Interviewer: An isoleucine in a proline-rich loop marks this site on a mosquito MD-2-related lipid-recognition domain-containing protein.

The target is: MDSLEPDPNSDASFIDYGTLRVSKKSRNLFVIAGYFEYLQNLDDDTKVMYAIYLNDNKKPMISGEKGYCQVLEGDSGVMHRLRELSNLPPRGTCPFPRGKYTINNYELDDTQLPIAVPPGQYSLVMKMVEANQVKAGYTIKVTIK

The starting antibody Fv is: VH: QVQLQESGPGLVKPSETLSLTCTVSGFSDNIVWYHWVRQAPGKGLEWLGVILLLETTVYNTPFTSRLTISVDTSKNQFSLKLSSVTAADTAVYYCARYSFDEDEHWGQGTLVTVSS VL: EIVLTQSPDFQSVTPKEKVTITCRASQSINKRLHWYQQKPDQSPKLLIKHASTLASGIPSRFSGSGSGTDFTLTINSLEAEDAATYYCQQAKEFPLTFGQGTKLEIK

Structure prediction before any mutation:
């Protein structure tokens, strides 16, 4: 039900997915933890394509595309908190260095949202694309009750 | 800076459809919630519904059969339609926008009077 | 649906006094409660988010506390411009709901 799954089309020379997992800590509280390893440096030639789906809908609620460094320079509390709980490089580091990165119990819960979201299964699909080929990605599924 | 402005007719006849538009300037690329809230004269705030992520709507229970909230991204607008109105629907109508990064913004409000 | 009950409904207060307004939820909403100020003929203005976090640009005389079902808005050293109606709002689950409001007037 709740899961973090690597993209099946991933290139093994690009990423080692390591131990990165999502787990349920309590009702509507999920934790991302573990390590992963980029096997090459990343810059904006790597595009991050993202989409959020509710339930089995084929049309995403939101989707978009940004360069890898552009995503990481975003002015969000999510990225600030993520850097505090990891060994990710400082904001603005581009190219993003190859290497092993560890996330220390990053909590995903609905108390960080300004308001509630509808109950249901949410799928966040993220793909990293370079030269029109999927190189890596994740599908994160969580159920909000 | 995000700004919201309600527009639409200030007078609507009973049994007709109340239709309002909220024009949003200064868009962000963050996850956002667009709300409608109303306030009858001399009364408290009443939440009507939300459209989030441009497609998913949730309506307050009394309004599920009469209320439609929609968005037009090409015009940077979101809209409210409330069908079969009565005098009880007379109120100031506010549009509001919340974002993941805490940019909460309200419009100035527009009075809609339901009268013959 | 989660019902929010504010107390008092109305209070006439002297400038520079401390004012306390309470909001009680019919079930636990953790810290998913916001406080709004609404002056006559104006739209609501966010004061406190997530029960205790002061919104941007709000004077430090405002503070919020609580978790679960019992919440408090405090105005330390009331000023004349604070005459308004105050609403709590829960953001835990749909439908979102507001308290009935607390009207403050200056003596």
């Amino acid at each position: 039900m709740d899961s973090l799954e690597p993209d099946p089309n991933s290139d093994a020379s690009f990423i080692d997915y390591g131990t990165l997992r999502v787990s349920k800590k309590s009702r509507n509280l999920f934790v991302i933890a573990g390590y992963f390893e980029y096997l090459q440096n990343l810059d904006d030639d790597t595009k991050v394509m993202y989409a959020i789906y509710l339930n089995d809908n084929k049309k995403p609620m939101i989707s978009g595309e940004k360069g890898y460094c552009q995503v990481l320079e975003g002015d969000s509390g999510v990225m600030h908190r993520l850097r505090e709980l990891s060994n990710l490089p400082p904001r603005g580091t581009c190219p993003f260095p190859r290497g092993k990165y560890t996330i220390n119990n990053y909590e995903l819960d609905d108390t960080q949202l300004p308001i509630a979201v509808p109950p249901g299964q949410y799928s966040l699909v993220m793909k990293m694309v370079e030269a029109n080929q999927v190189k890596a990605g994740y599908t994160i599924k969580v159920t909000i009750k | 800076q995000v700004q919201l402005q309600e527009s639409g007719p200030g007078l609507v006849k009973p049994s007709e459809t109340l239709s309002l538009t909220c024009t949003v300037s200064g868009f962000s690329d963050n996850i956002v919630w667009y709300h409608w809230v109303r306030q009858a004269p001399g009364k408290g705030l009443e939440w009507l519904g939300v459209i989030l992520l441009l497609e998913t709507t949730v309506y307050n229970t009394p309004f599920t059969s009469r209320l439609t909230i929609s968005v037009d991204t090409s015009k940077n607008q979101f809209s409210l339609k409330l069908s079969s109105v009565t005098a009880a629907d007379t109120a100031v109508y506010y549009c509001a926008r919340y974002s993941f990064d805490e940019d909460e913004h309200w419009g100035q409000g527009t009075l809609v009077t339901v009268s013959s | 649906e989660i019902v929010l009950t504010q107390s008092p409904d109305f209070q006439s207060v002297t400038p520079k006094e401390k004012v306390t307004i309470t909001c009680r939820a019919s079930q636990s909403i953790n810290k998913r409660l916001h406080w709004y100020q609404q002056k006559p003929d104006q739209s609501p203005k966010l004061l406190i988010k997530h029960a205790s976090t002061l919104a941007s640009g709000i004077p430090s005389r405002f503070s919020g506390s609580g978790s679960g079902t019992d919440f408090t808005l405090t105005i330390n050293s009331l000023e004349a411009e604070d005459a308004a109606t105050y609403y709590c709002q829960q953001a835990k689950e749909f439908p979102l709901t507001f308290g009935q409001g607390t009207k403050l007037e200056i003596k």

How does the antibody hold that isoleucine?

Designer: Target Ile115 sits among heavy chain (HC) Trp33, His35 and Tyr98 and light chain (LC) Arg32, Ala91 and Leu96, numbered sequentially along each chain. All structures and effects here are computed predictions about the interface, not measurements. Each mutant is compared with the template, the best design so far.

Interviewer: What does HC Asp101Lys + LC Arg32Val do?

Designer: It is predicted to destabilize the complex. In the template, HC Asp101 meets target Ser76, while LC Arg32 forms a salt bridge with target Asp110 and hydrogen bonds to the loop's backbone. Valine's side chain can do neither, which may matter, but the mutant has no reliable pose.

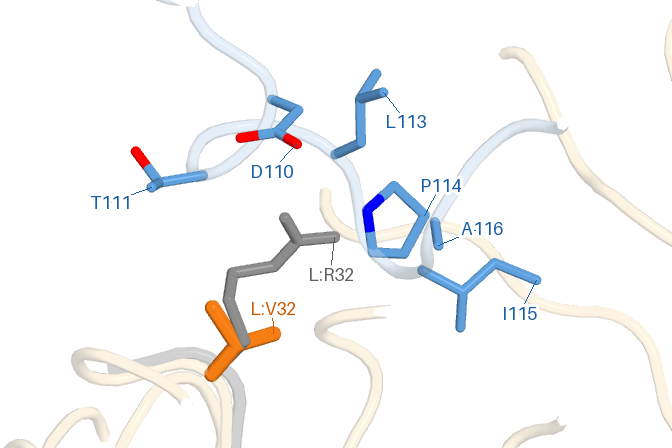
LC Arg32Val on the template's pose, with the old side chain gray, the new one orange, and target residues including Asp110 and Ile115 blue. Here and below, any dashes link polar atoms that lie close in one sampled model; the text goes by what most predictions agree on, which may be fewer bonds.

Interviewer: And HC Trp33Lys + HC Asp101Tyr + LC Phe94Asn?

Designer: Destabilization is predicted here too. HC Trp33 and LC Phe94 together cover target Pro114 through Pro118. The new contacts are uncertain, but polar replacements plausibly suit this nonpolar stretch poorly.

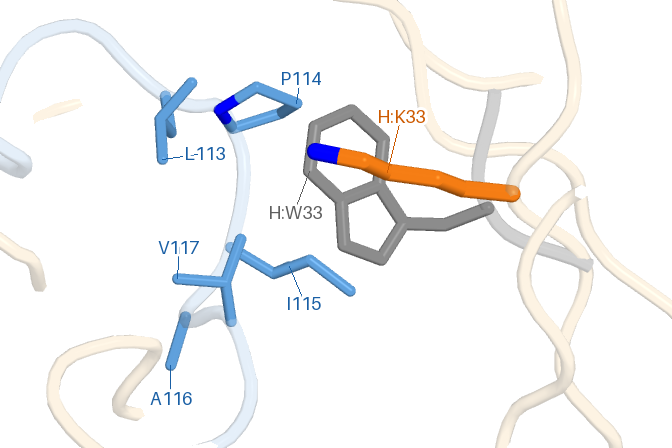
HC Trp33Lys on the template's pose, beside target Pro114 through Val117.

Interviewer: What about HC Thr56Val + LC Arg32Tyr?

Designer: The pair is predicted to destabilize the complex. HC Thr56 only grazes target Leu54, Met61 and Pro118, and tyrosine cannot reproduce LC Arg32's salt bridge. Without a dependable pose, the cause stays open.

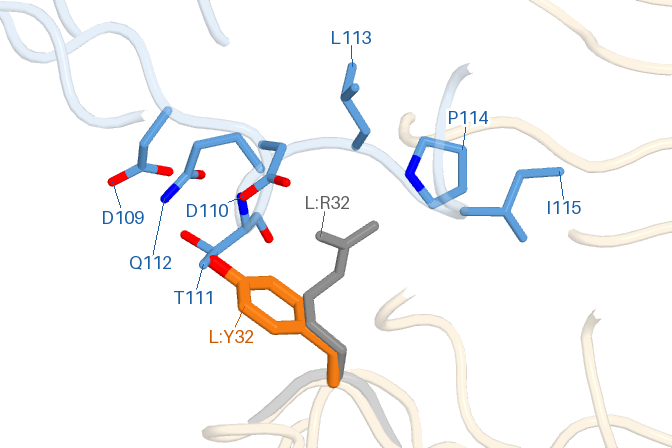
LC Arg32Tyr on the template's pose, near target Asp110 and Thr111.

Interviewer: How does HC Leu52Phe + HC Phe100Leu fare?

Designer: It is predicted to stabilize the complex and becomes the template. In CDR-H2, HC Phe52 keeps target Pro118 and trades Met61 for Val117 and Tyr122. In CDR-H3, HC Leu100 merely brushes target Val78 and Leu113, where phenylalanine packed. The new ring's fit against proline and tyrosine may outweigh that loss, though neither swap is isolated.

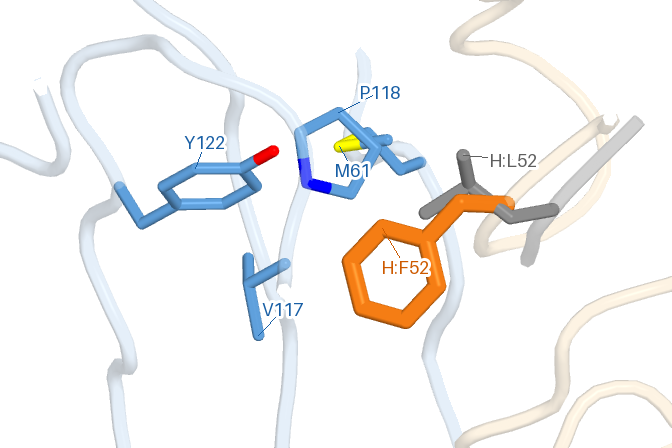
HC Leu52Phe with target Met61, Val117, Pro118 and Tyr122.

Interviewer: Then HC Thr56Val + LC Phe94Tyr?

Designer: The prediction is strong destabilization. Both original residues rest against target Pro118, and LC Phe94 also covers Ile115 through Val117. The mutant cannot be placed confidently, so contacts don't explain why such modest swaps cost so much.

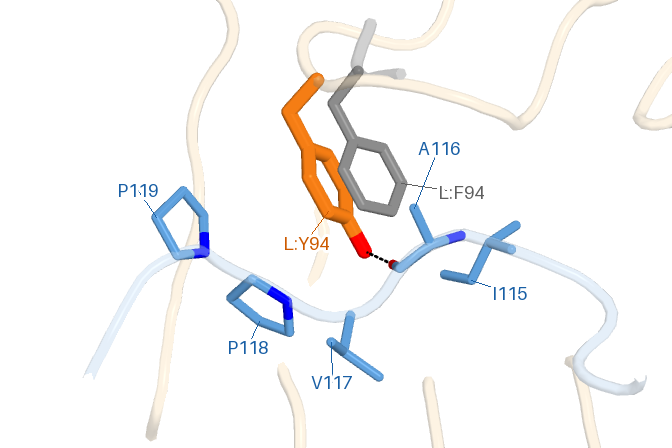
LC Phe94Tyr beside target Ile115 through Pro119.

Interviewer: What happens with LC Arg32Gln + LC Ala55Glu + LC Phe94Tyr?

Designer: Together they are predicted to stabilize the complex, and all carry forward. LC Gln32 loses the salt bridge but keeps a hydrogen bond to target Asp110's backbone. LC Tyr94 and the unchanged LC His50 gain bonds to the backbone of target Ala116 and Leu113, respectively. LC position 55 makes no steady contact either way. The tyrosine swap's effect seems to depend on its company.

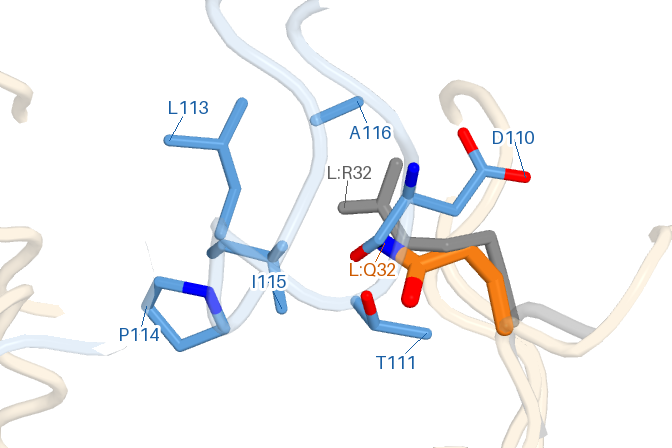
LC Arg32Gln with target Asp110, Leu113 and Ile115.

Interviewer: And HC Phe52Tyr + HC Val58Tyr + HC Ser99His + LC Tyr94His?

Designer: That set is predicted to destabilize the complex severely. HC Phe52, HC Val58 and LC Tyr94 surround target Pro118, while HC Ser99 skims Pro114. Added bulk may crowd the loop, but no trustworthy pose confirms it.

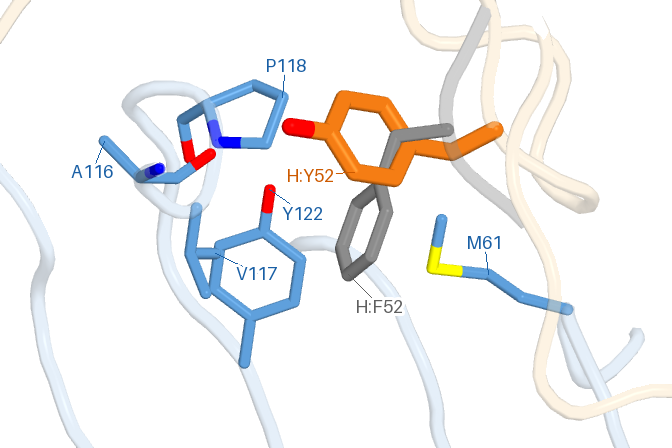
HC Phe52Tyr on the template's pose, near target Pro118 and Tyr122.

Interviewer: What of HC Ser99Asp + HC Asp101Glu, in CDR-H3?

Designer: Predicted stability is essentially unchanged, so the template stays. HC position 99 still skims target Pro114. The longer glutamate makes fuller contact with target Ser76, without evident benefit.

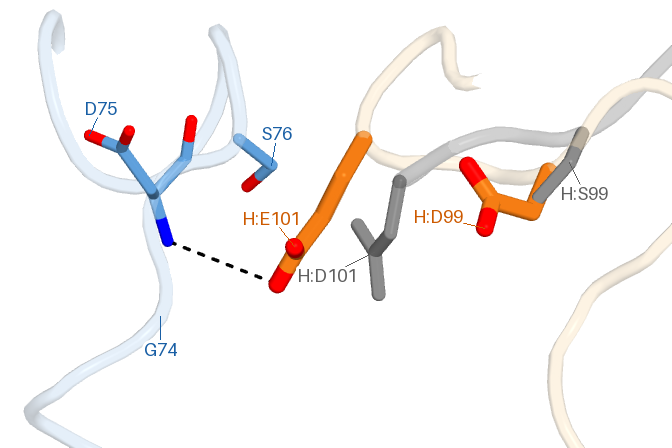
HC Ser99Asp + HC Asp101Glu near target Asp75 and Ser76.

Interviewer: How about HC Asn30Asp + LC Gln32Met?

Designer: This mutant is predicted to stabilize the complex and takes over as template. LC Met32 gives up the backbone hydrogen bond but lies against target Ile115 as well as Asp110. HC Asp30 still brushes target Ile62 and now just reaches Lys66. Nonpolar burial and charge attraction could both contribute.

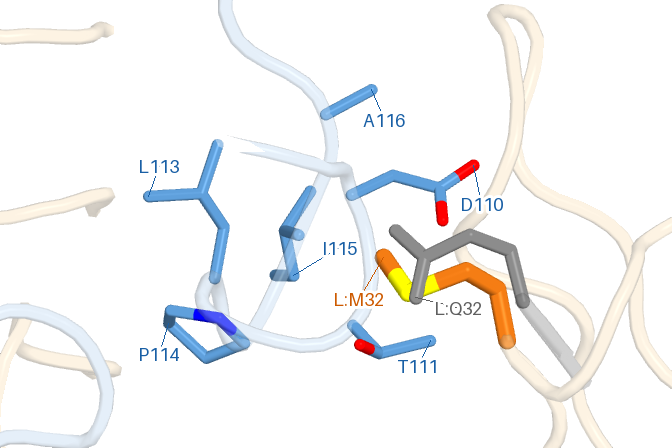
LC Gln32Met with target Asp110 and Ile115.

Interviewer: And LC Asn30Met + LC Lys92Ile?

Designer: They are predicted to destabilize the complex. Target Asp110 loses a hydrogen bond from LC Asn30 and a salt bridge from LC Lys92. Methionine's new contact with target Thr111 probably compensates poorly, and isoleucine makes only glancing contacts. HC Leu53 also loses target Ile62.

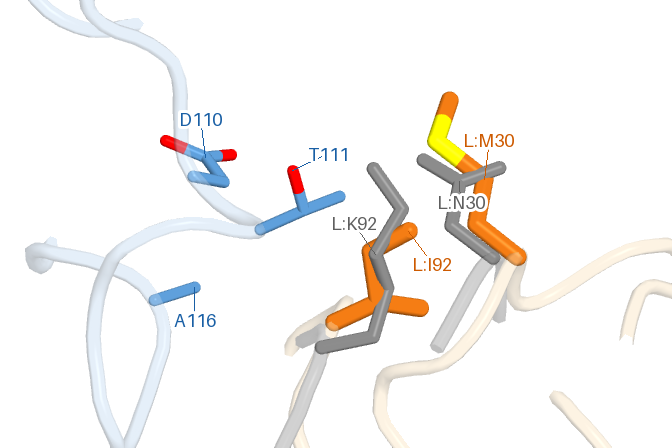
LC Asn30Met + LC Lys92Ile with target Asp110, Thr111 and Ala116.

Interviewer: What comes of HC Asp29Asn + HC Thr56Val + LC Met32Gln + LC Glu93Lys?

Designer: Stabilization is predicted, making this the template. HC Val56 keeps target Pro118 and adds Leu54, a sensible setting for a methyl in place of a hydroxyl. The other new residues touch the target only lightly, and LC Asn30 and His50 lose their hydrogen bonds to it. Valine may help here, but it also appears in two rejected mutants, so context seems to matter.

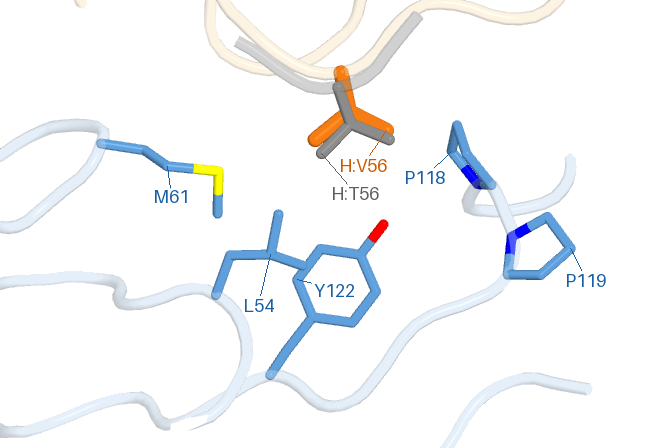
HC Thr56Val with target Leu54, Met61 and Pro118.

Interviewer: What about LC Tyr94Arg + LC Leu96Phe, in CDR-L3?

Designer: These are predicted to destabilize the complex greatly. LC Tyr94 bonds to target Ala116's backbone, and LC Leu96 sits against Ile115. The new arrangement is unresolved, but losing the tyrosine and crowding the isoleucine are plausible causes.

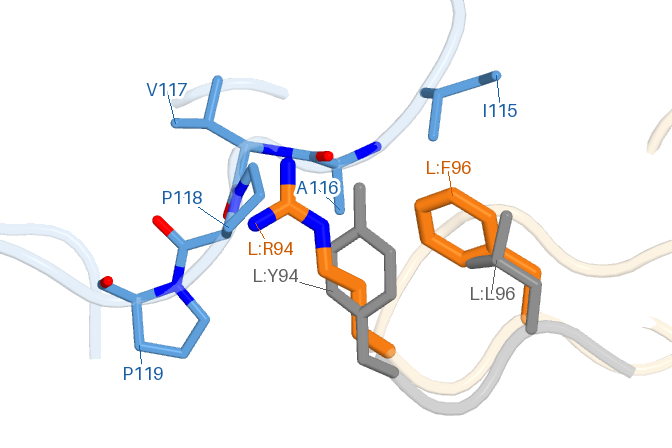
LC Tyr94Arg + LC Leu96Phe on the template's pose, beside target Ile115, Ala116 and Pro118.

Interviewer: And HC Asn29Met + HC Tyr98Met + HC Asp101Pro?

Designer: The complex is predicted to be destabilized. HC position 98 shifts from target Ile115 to Pro114, proline forfeits the hydrogen bond to target Ser76's backbone, and HC position 29 remains peripheral. New contacts from HC Leu100 and LC His50 apparently fall short of compensating.

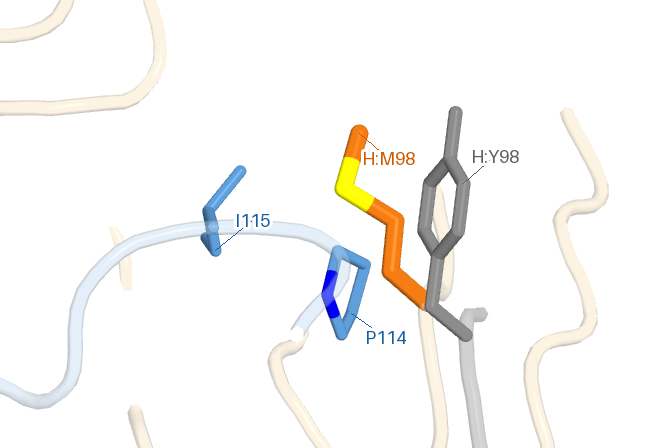
HC Tyr98Met with target Pro114 and Ile115.

Interviewer: How does HC Asn29Val + HC Trp33Tyr + HC Tyr98Phe + HC Ser99Trp do?

Designer: It is predicted to destabilize the complex sharply. HC Trp33 spans target Leu113 through Ile115 and bonds to Ala116's backbone, with HC Tyr98 also against Ile115. A smaller ring may not replace the tryptophan, but several swaps and an uncertain pose prevent assigning blame.

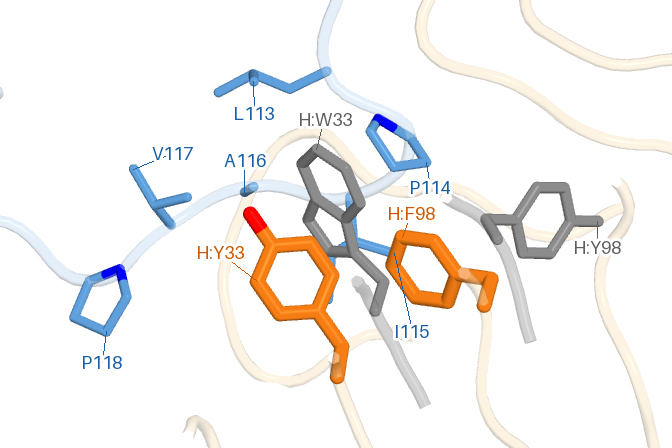
HC Trp33Tyr + HC Tyr98Phe beside target Leu113 through Pro118.

Interviewer: Then HC Phe52Asn + HC Leu100Trp?

Designer: A large destabilization is predicted. Asparagine removes the ring lying against target Val117, Pro118 and Tyr122, while tryptophan adds bulk near Ser76 and Leu113. Either could hurt, and no reliable pose distinguishes them.

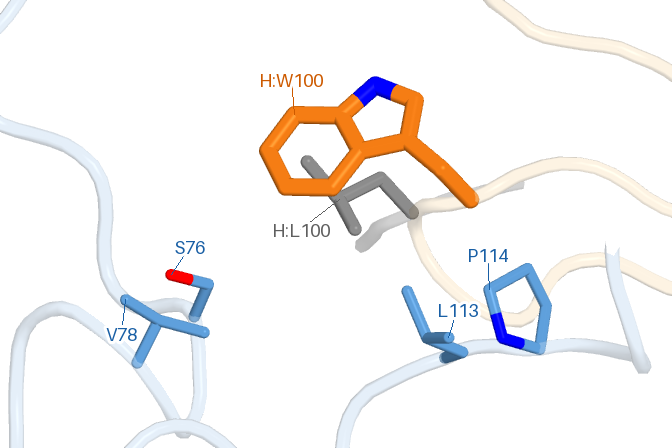
HC Leu100Trp with target Ser76, Val78, Leu113 and Pro114.

Interviewer: What does HC Leu53Asn + HC Asp101Ser do?

Designer: It is predicted to destabilize the complex strongly. HC Leu53 contacts target Ile52, Met61, Ile62 and Tyr122, whereas asparagine retains only Met61. Serine drops the bond to target Ser76, and several other contacts rearrange. Uncovering that hydrophobic strand surface is probably part of the cost.

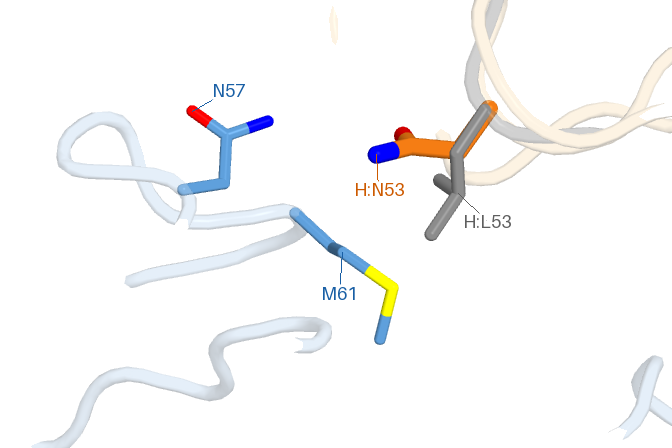
HC Leu53Asn near target Asn57 and Met61, with the template laid onto the mutant's pose.

Interviewer: And HC Phe52Ile + LC Gln32Thr?

Designer: The prediction is a destabilized complex. HC Ile52 keeps target Pro118 but loses Val117 and Tyr122, while LC position 32 makes faint contacts either way. Hydrophobicity without the ring's reach seems insufficient at HC position 52.

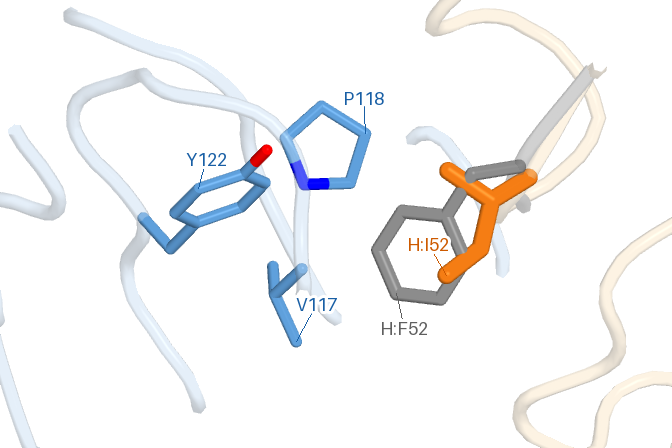
HC Phe52Ile with target Val117, Pro118 and Tyr122.

Interviewer: Which design comes out best overall?

Designer: The best is: VH: QVQLQESGPGLVKPSETLSLTCTVSGFSNDIVWYHWVRQAPGKGLEWLGVIFLLEVTVYNTPFTSRLTISVDTSKNQFSLKLSSVTAADTAVYYCARYSLDEDEHWGQGTLVTVSS VL: EIVLTQSPDFQSVTPKEKVTITCRASQSINKQLHWYQQKPDQSPKLLIKHASTLESGIPSRFSGSGSGTDFTLTINSLEAEDAATYYCQQAKKYPLTFGQGTKLEIK

It carries HC Asp29Asn + HC Asn30Asp + HC Leu52Phe + HC Thr56Val + HC Phe100Leu + LC Arg32Gln + LC Ala55Glu + LC Glu93Lys + LC Phe94Tyr. Its complex is predicted to be far more stable than the starting one, with moderate confidence in the interface.

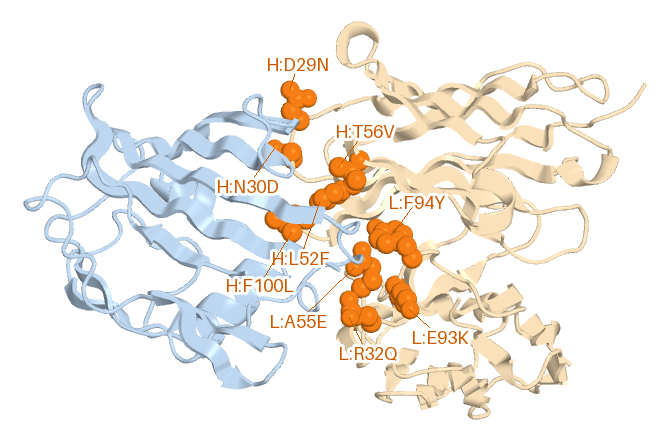
The final complex, with the target pale blue, the binder pale orange, and side chains that differ from the start as orange spheres.

Interviewer: So what does this target want from a binder?

Designer: The predictions favor enclosing target Ile115 with HC Trp33, His35 and Tyr98 and LC Ala91 and Leu96. Hydrogen bonds from HC Trp33 and LC His34, Ala91 and Tyr94 hold the neighboring backbone. Around target Pro118 and the adjacent strands, they favor nonpolar side chains: HC Phe52, Leu53, Val58 and, in the right company, Val56.

At the edges, they favor polar partners for target Asp110, an acidic HC residue 101 near target Ser76, and a flexible LC residue 32 such as glutamine or methionine. They disfavor asparagine at HC 52 or 53, replacing HC Trp33, and extra bulk around the target loop. Every mutant combines swaps, so these preferences remain inferences about combinations.